Side-chain recognition between a minibinder and CGI121

The target was the EKC/KEOPS complex subunit CGI121 from Mucorales: MNPVTHMETCCLELYPDKKVHIALFKNVENASELRQRLLTQDSTLACSLINAKLVINKIHILLAVNRAVSDEFTGKLKTHNVHSEILYGFGVTNNIGKTFSTFGIADDTTDVLAVKIDESERDAESHLRKCVQGHLVPLDDLSTTTDLKSIENIYQLGNLEQDTNIILSLVAGAMALRGH

The starting design was a 65-residue minibinder: MSEAARRVRSLLKKIAAKGKGPLDEEEKKRLREELKRIARESENPREEIDELLEEIAEVIRRRRR

Predicted starting complex, target first:
């Protein structure tokens, strides 16, 4: 009997043969190493690493993923590959470097949201577990990690004191309007 | 419907009438500010914002081709 995985796999509606693997890691011990691999453009990393405190839920992730995959398919990537483009997709400006520093992992990040495009579910999970030295937990645990106050500041929403769905709708608007 | 929602629809009508091309930065800033006003002022902000986001997405699609 195979153990239950907490990594989530889905397909994109407009790109049904594209698999999207989403994994939440807690207690990550090697963020500094991962950050160095990103800075040196280590192509073997082959995944997106997002500061989980700045991710609201699966819908927020898929907004960035859908845009990145669409831009890859149409030849309109602004960054080097689809995984860096996913990270760029969380931003509200066309400043790639600022977006990476804001939403990407820092040396001391302990909660990491990882995204991998393509590959089988088994191979993707094996790859992410090899890269990220932390505890793979259910994606629903984002609700205990997410820093809504920081999200409101980054997306310039003001202090709304609103439920998460209203915040997500405003975030979706900010992301949709970037670059259009 | 809130006054901010009316302003968003009026702005979208003007944007759609301009034809194709990207939205300018002032138009985007205005849309975002009005959506934030809806969040603060509307009696039913989630429904109004989500409906307007669909309308914004449609305007963007028609301008890109």
């Amino acid at each position: 009997m195979n153990p239950v995985t907490h990594m989530e796999t889905c397909c994109l509606e407009l790109y049904p043969d594209k698999k999207v693997h989403i994994a939440l890691f807690k207690n990550v011990e090697n963020a500094s190493e991962l950050r160095q691999r990103l800075l040196t453009q280590d192509s073997t990393l082959a995944c997106s690493l997002i500061n989980a405190k700045l991710v609201i839920n699966k819908i927020h992730i898929l907004l960035a993923v859908n845009r990145a995959v669409s831009d890859e398919f149409t030849g309109k990537l602004k960054t080097h590959n689809v995984h860096s483009e996913i990270l760029y997709g969380f931003g509200v400006t066309n400043n790639i470097g600022k977006t990476f520093s804001t939403f990407g992992i820092a040396d001391d990040t302990t909660d990491v949201l990882a995204v991998k495009i393509d590959e089988s579910e088994r191979d993707a999970e094996s790859h992410l577990r090899k890269c990220v030295q932390g505890h793979l937990v259910p994606l629903d645990d984002l609700s205990t990690t997410t820093d809504l106050k920081s999200i409101e500041n980054i997306y310039q929403l003001g202090n709304l004191e609103q439920d998460t769905n209203i915040i997500l709708s405003l975030v979706a608007g900010a992301m949709a309007l970037r670059g259009h | 419907m809130s006054e901010a929602a009316r302003r968003v629809r009026s702005l979208l009508k003007k944007i759609a009438a301009k034809g194709k091309g990207p939205l300018d930065e002032e138009e985007k800033k205005r849309l975002r500010e009005e959506l934030k006003r809806i969040a603060r002022e509307s009696e039913n902000p989630r429904e109004e914002i989500d409906e307007l986001l669909e309308e914004i997405a449609e305007v963007i699609r028609r301008r890109r081709r």

The site centred on a helical stretch of the target from Asn165 to Leu177, flanked by Tyr155, Gln156 and Leu157 and by the terminal loop ending in His180. The binder faced it with its second and third helices and the loop preceding them. All structures and binding effects described here are model predictions, not experimental findings. Each design mutated the binder and was compared with the baseline, the best design up to that point.

The first design, L23A + K28M + R32F, ranked lower than the starting sequence. Ala23, in the binder's loop, still touched the target's His180. On the second helix, Lys28 and Arg32 had hydrogen bonded to the target backbone at Leu177 and Tyr155, respectively. Methionine and phenylalanine preserved the packing but lacked donor groups, and the loss of both bonds may explain the decline.

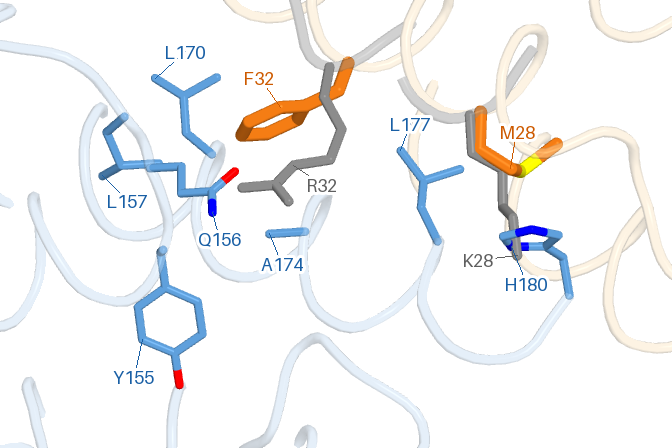
R32F and K28M near target Tyr155, Leu177 and His180, with old side chains in gray, new ones in orange and target residues in blue. In every panel, a dashed line is a polar contact in that particular model; the text goes by what most predictions agree on, which may be fewer bonds.

L35M + P45N + D50K ranked far lower, and no reliable binding pose emerged. Binder Leu35 had only grazed the target's Leu170, while on the third helix Pro45 had rested on Ile166 and Asp50 had hydrogen bonded to Ser169. Reversing the charge at 50 or removing the rigid proline could each have been responsible.

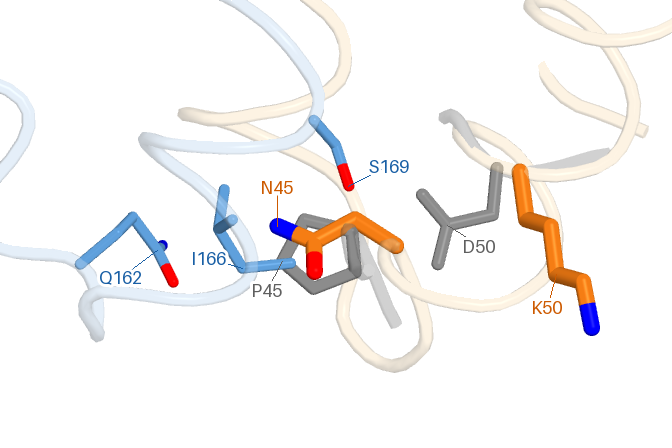
D50K and P45N with target Gln162, Ile166 and Ser169.

R32V alone ranked far below the baseline and left the binder's placement uncertain. Besides bonding to Tyr155, the arginine had laid its long side chain against the target's Ala174 and Leu177. Valine was probably too short to supply either kind of contact.

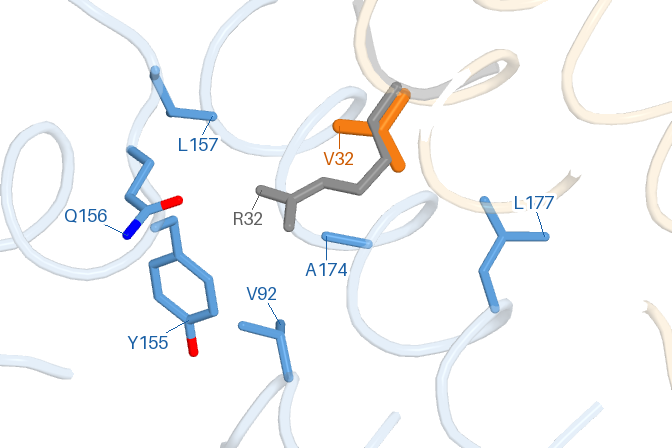
R32V with target Tyr155, Ala174 and Leu177.

With L31S + L53I, the design ranked far lower and had no dependable pose. Binder Leu31 had packed against target Leu177, and Leu53 against Ser169. Serine gave up nonpolar surface, while isoleucine put a branch close to the helix backbone, and either might have spoiled the fit.

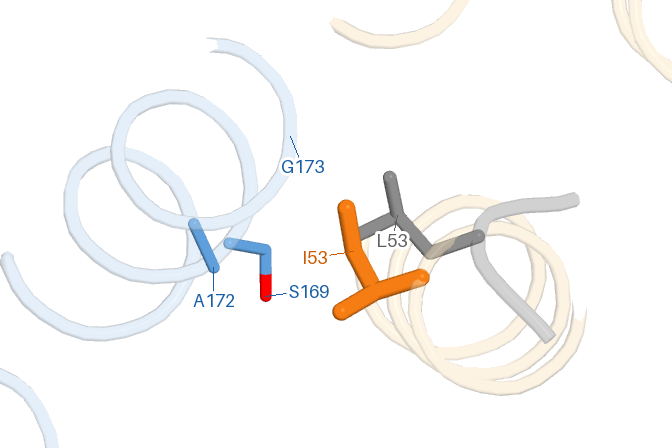
L53I with target Ser169, Ala172 and Gly173.

The single mutation K28L also ranked far lower, without a well-defined complex. Leucine could in principle replace the lysine's packing on target Leu177 and His180, but not its hydrogen bond to the Leu177 backbone. This suggested that position 28 needed a polar group.

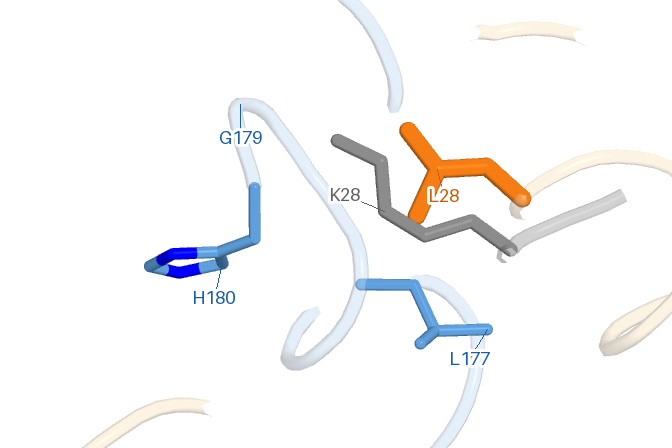
K28L with target Leu177, Gly179 and His180.

R46Q + A57F ranked far higher and became the baseline. On the binder's third helix, Arg46 had simply leaned on target Asn165. Glutamine, whose amide can both donate and accept, kept that contact, packed on Ile166, and hydrogen bonded to Ser169 and the Ile166 backbone. Phe57 reached the target's Ala176, where alanine had made no lasting contact. Both additions looked favorable, but their shares of the gain could not be separated.

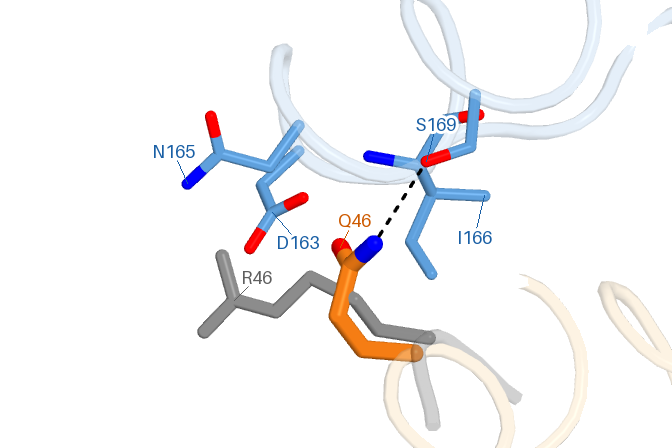
R46Q with target Asn165, Ile166 and Ser169.

L23I ranked higher still and was carried forward. Like the leucine, Ile23 packed on the target's His180 and shared a backbone-to-backbone hydrogen bond with it, so the contacts offered no explanation.

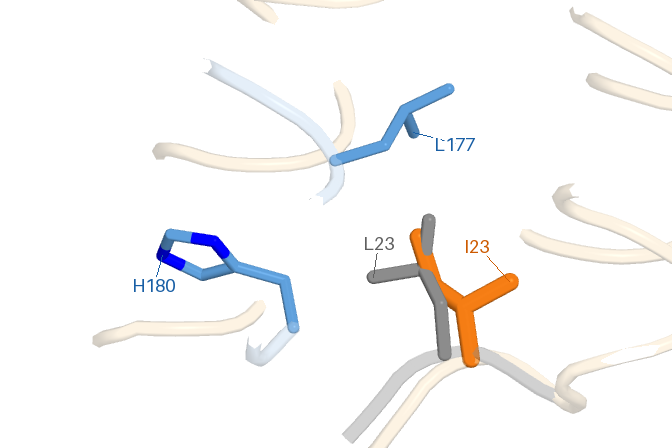
L23I with target Leu177 and His180.

The design with L53Y + F57W ranked far lower. Tyr53 lay against the target's Gly173 instead of Ser169, and Trp57 stayed on Ala176. Elsewhere, binder Lys28, Arg32 and Ile49 lost their packing on His180, Leu177 and Ile166, respectively. Two enlarged side chains on one helical face may have pried the surfaces apart.

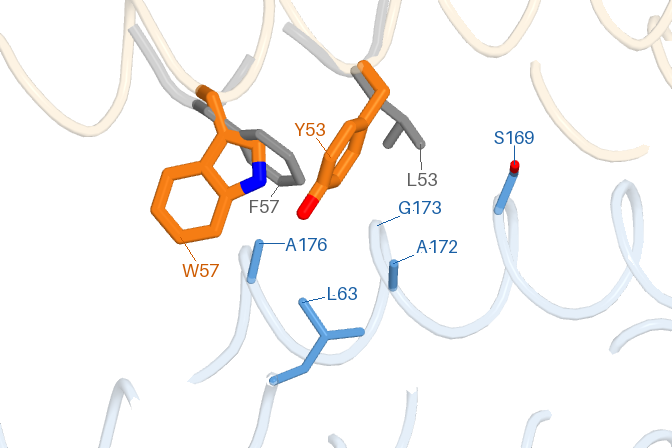
L53Y and F57W with target Ser169, Gly173 and Ala176.

I49H + L53R + I60S ranked far below the baseline, with no settled binding mode. Binder Ile49 had covered target Ile166 and Leu170, Leu53 had met Ser169, and Ile60 had touched Ala176, Leu177 and His180. Making all three polar probably dismantled the third helix's hydrophobic face.

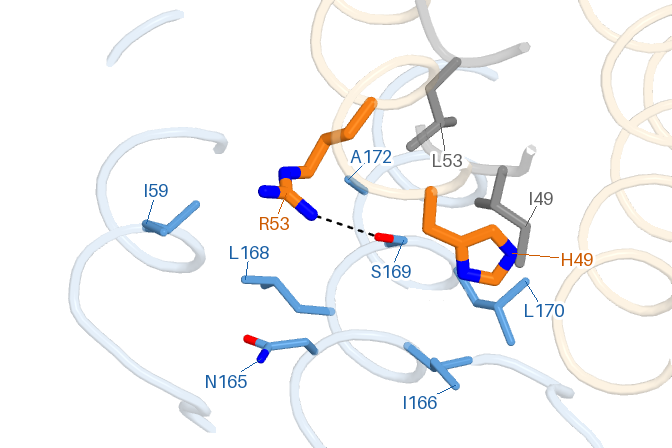
L53R and I49H with target Ile166, Ser169 and Leu170.

Combining K28M + R32F + K36T gave a design that ranked far lower and could not be placed reliably. The three basic residues had bonded the binder's second helix to the target backbone at Leu177, Tyr155 and Gln156. The first two replacements could not form such bonds, and threonine may have been too short to take over from Lys36.

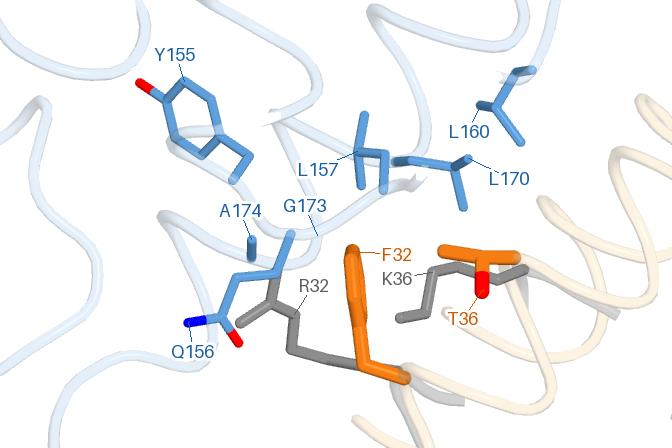
R32F and K36T with target Tyr155, Gln156, Leu157 and Ala174.

I23F + K36Q + I60L ranked lower. Binder Phe23 added packing on target Leu177, and Gln36 reproduced the lysine's contacts with Gln156 and Leu157. However, Leu60 no longer touched Leu177, and binder Lys28 and Arg64 lost their packing on His180. The cost may therefore have arisen around the target's terminus.

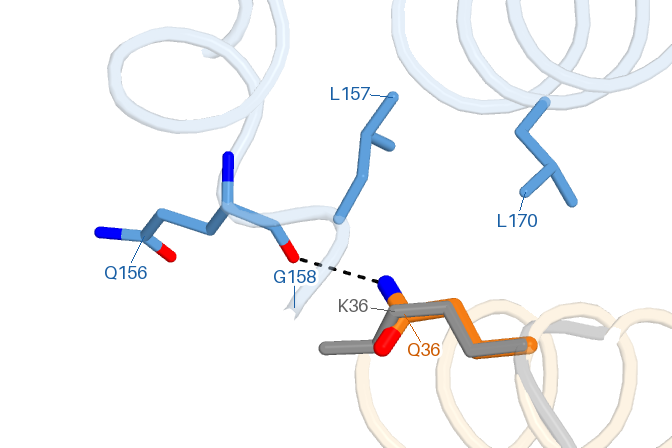
K36Q with target Gln156, Leu157 and Leu170.

R32I ranked about level with the baseline and was not kept. The bond to target Tyr155 disappeared, as did one between binder Arg64 and His180. In exchange, Ile32 packed on Gly173 as well as Ala174 and Leu177, and binder Leu35 settled against Leu170. Good packing could apparently offset the lost bonds, although the shorter valine had not sufficed at this position in the starting design.

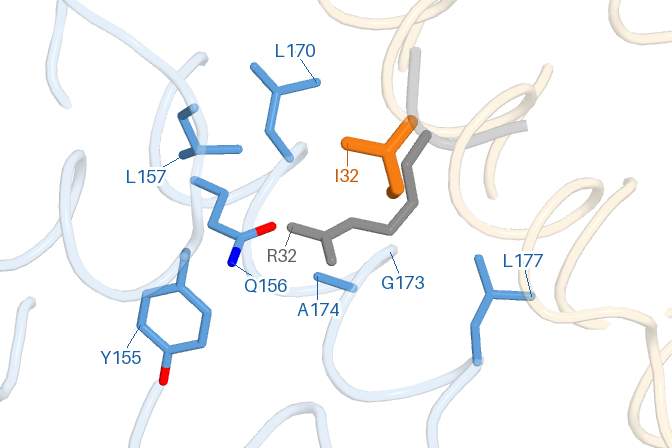
R32I with target Tyr155, Gly173, Ala174 and Leu177.

On its own, D50S ranked lower. Binder Asp50 had hydrogen bonded to the target's Ser169, whereas serine made no persistent contact. The shorter, neutral side chain presumably could not bridge the gap.

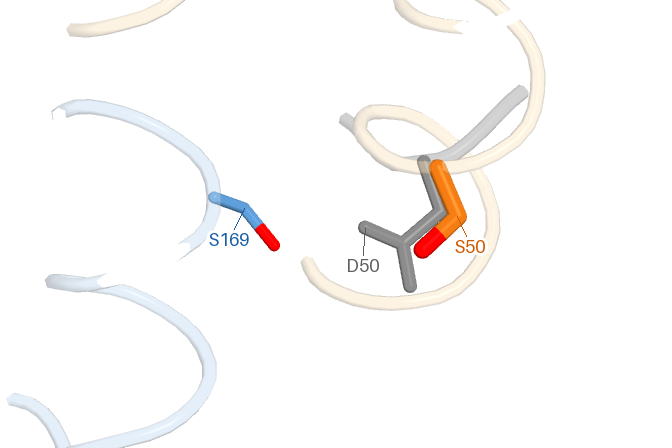
D50S with target Ser169.

P22T + K28F ranked far lower. Thr22, like the proline, only brushed the target's His180. Phe28 still packed on Leu177 but lost the backbone bond and the His180 contact. Binder Arg32 also left Tyr155, Ala174 and Leu177 and bonded to Gln156, suggesting that the disturbance had spread along the second helix.

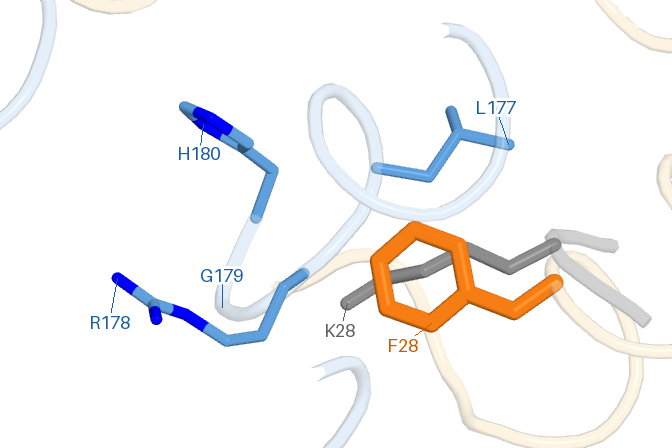
K28F with target Leu177, Arg178, Gly179 and His180.

The design carrying R32D + L53E ranked far below the baseline. Binder Asp32 scarcely reached target Ala174 and gave up the arginine's other contacts. Glu53 traded packing on Ser169 for a hydrogen bond to the Gly173 backbone, probably poor compensation for bringing charge against a largely nonpolar surface.

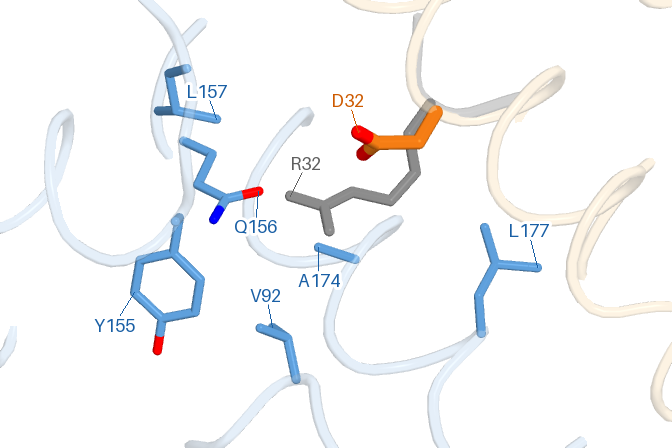
R32D with target Tyr155, Ala174 and Leu177.

I23L + K28S + I49L ranked higher and replaced the baseline. Binder Ser28 kept the hydrogen bond to the target's Leu177 backbone, which the nonpolar replacements could not make. Leu49 added Ser169 to its contacts with Ile166 and Leu170. The restored Leu23 now packed on Leu177 rather than His180, while binder Pro22 met Gly179 and His180, and Arg32 reached Val92. The gain, attributable to no single mutation, came even though Asp50 lost its bond to Ser169 and Ile60 withdrew from Ala176 and His180.

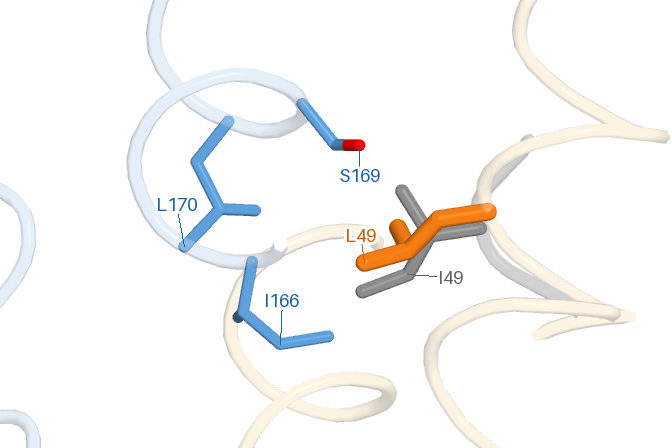
I49L with target Ile166, Ser169 and Leu170.

Q46N + L53A + I56P ranked far lower, and its docking was unresolved. Shortening binder Gln46 threatened its bonds to target Ile166 and Ser169, and alanine removed most of the side chain that had packed on Ser169 and Ala172. Proline replaced an isoleucine touching Leu177 and may also have kinked the third helix.

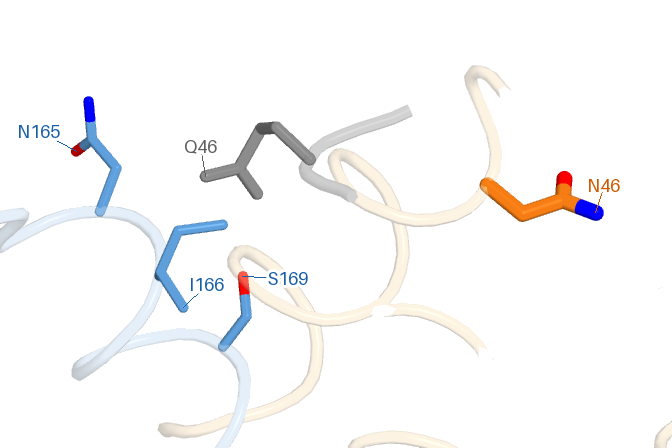
Q46N, laid onto the earlier design's pose, with target Asn165, Ile166 and Ser169.

K36Q by itself ranked essentially the same as the baseline, which was retained. Binder Gln36 kept the hydrogen bond to the target's Gln156 backbone and packed on Leu170 instead of Leu157. A positive charge thus appeared unnecessary here.

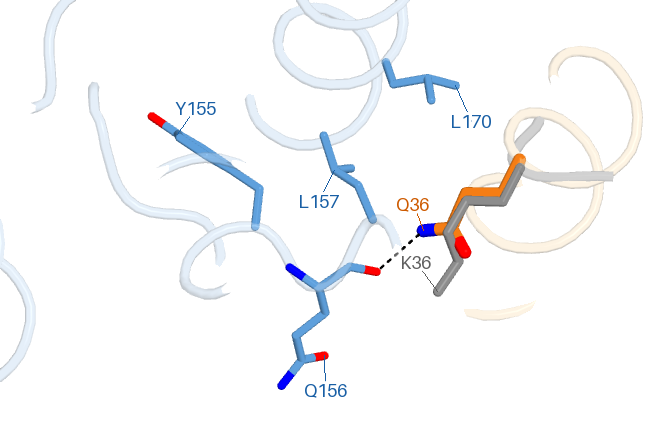
K36Q with target Gln156, Leu157 and Leu170.

The best design overall carried K28S + R46Q + I49L + A57F, ranked far higher than the start, and had a confidently predicted interface: MSEAARRVRSLLKKIAAKGKGPLDEEESKRLREELKRIARESENPQEELDELLEEIFEVIRRRRR

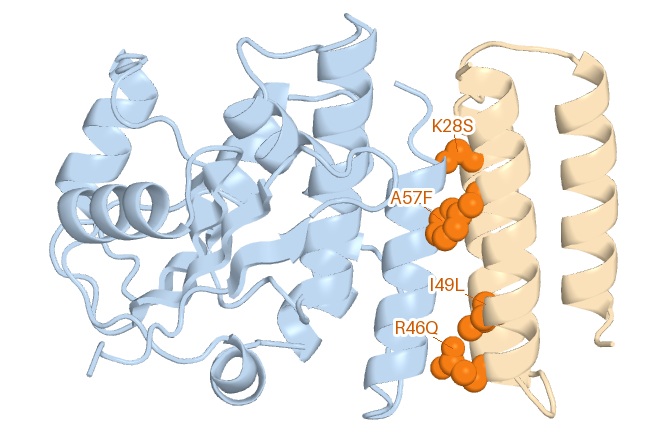
The final complex, with the target in pale blue, the binder in pale orange and side chains that differ from the start as orange spheres.

The predictions favored a binder that covered the target's helix with nonpolar side chains and hydrogen bonded to the exposed backbone around it. Binder Leu23, Leu31 and Ile56 surrounded target Leu177, Leu49 spanned Ile166 to Leu170, Leu53 met Ser169 and Ala172, and Phe57 covered Ala176. Among the polar positions, the predictions favored a donor at 28, lysine or serine, for the Leu177 backbone, and a long donor at 36, lysine or glutamine, for the Gln156 backbone. Glutamine at 46 engaged both Ile166 and Ser169. Position 32 accepted arginine or isoleucine, each able to pack on Ala174 and Leu177, and aspartate was preferred to serine at 50.

The clearest mutations to avoid were leucine at 28 and valine at 32, each costly alone. On the weaker evidence of combined mutations, the predictions also disfavored other nonpolar residues at 28, aspartate at 32, polar or charged residues in the hydrophobic face, larger aromatics at 53 and 57 together, and proline within the third helix.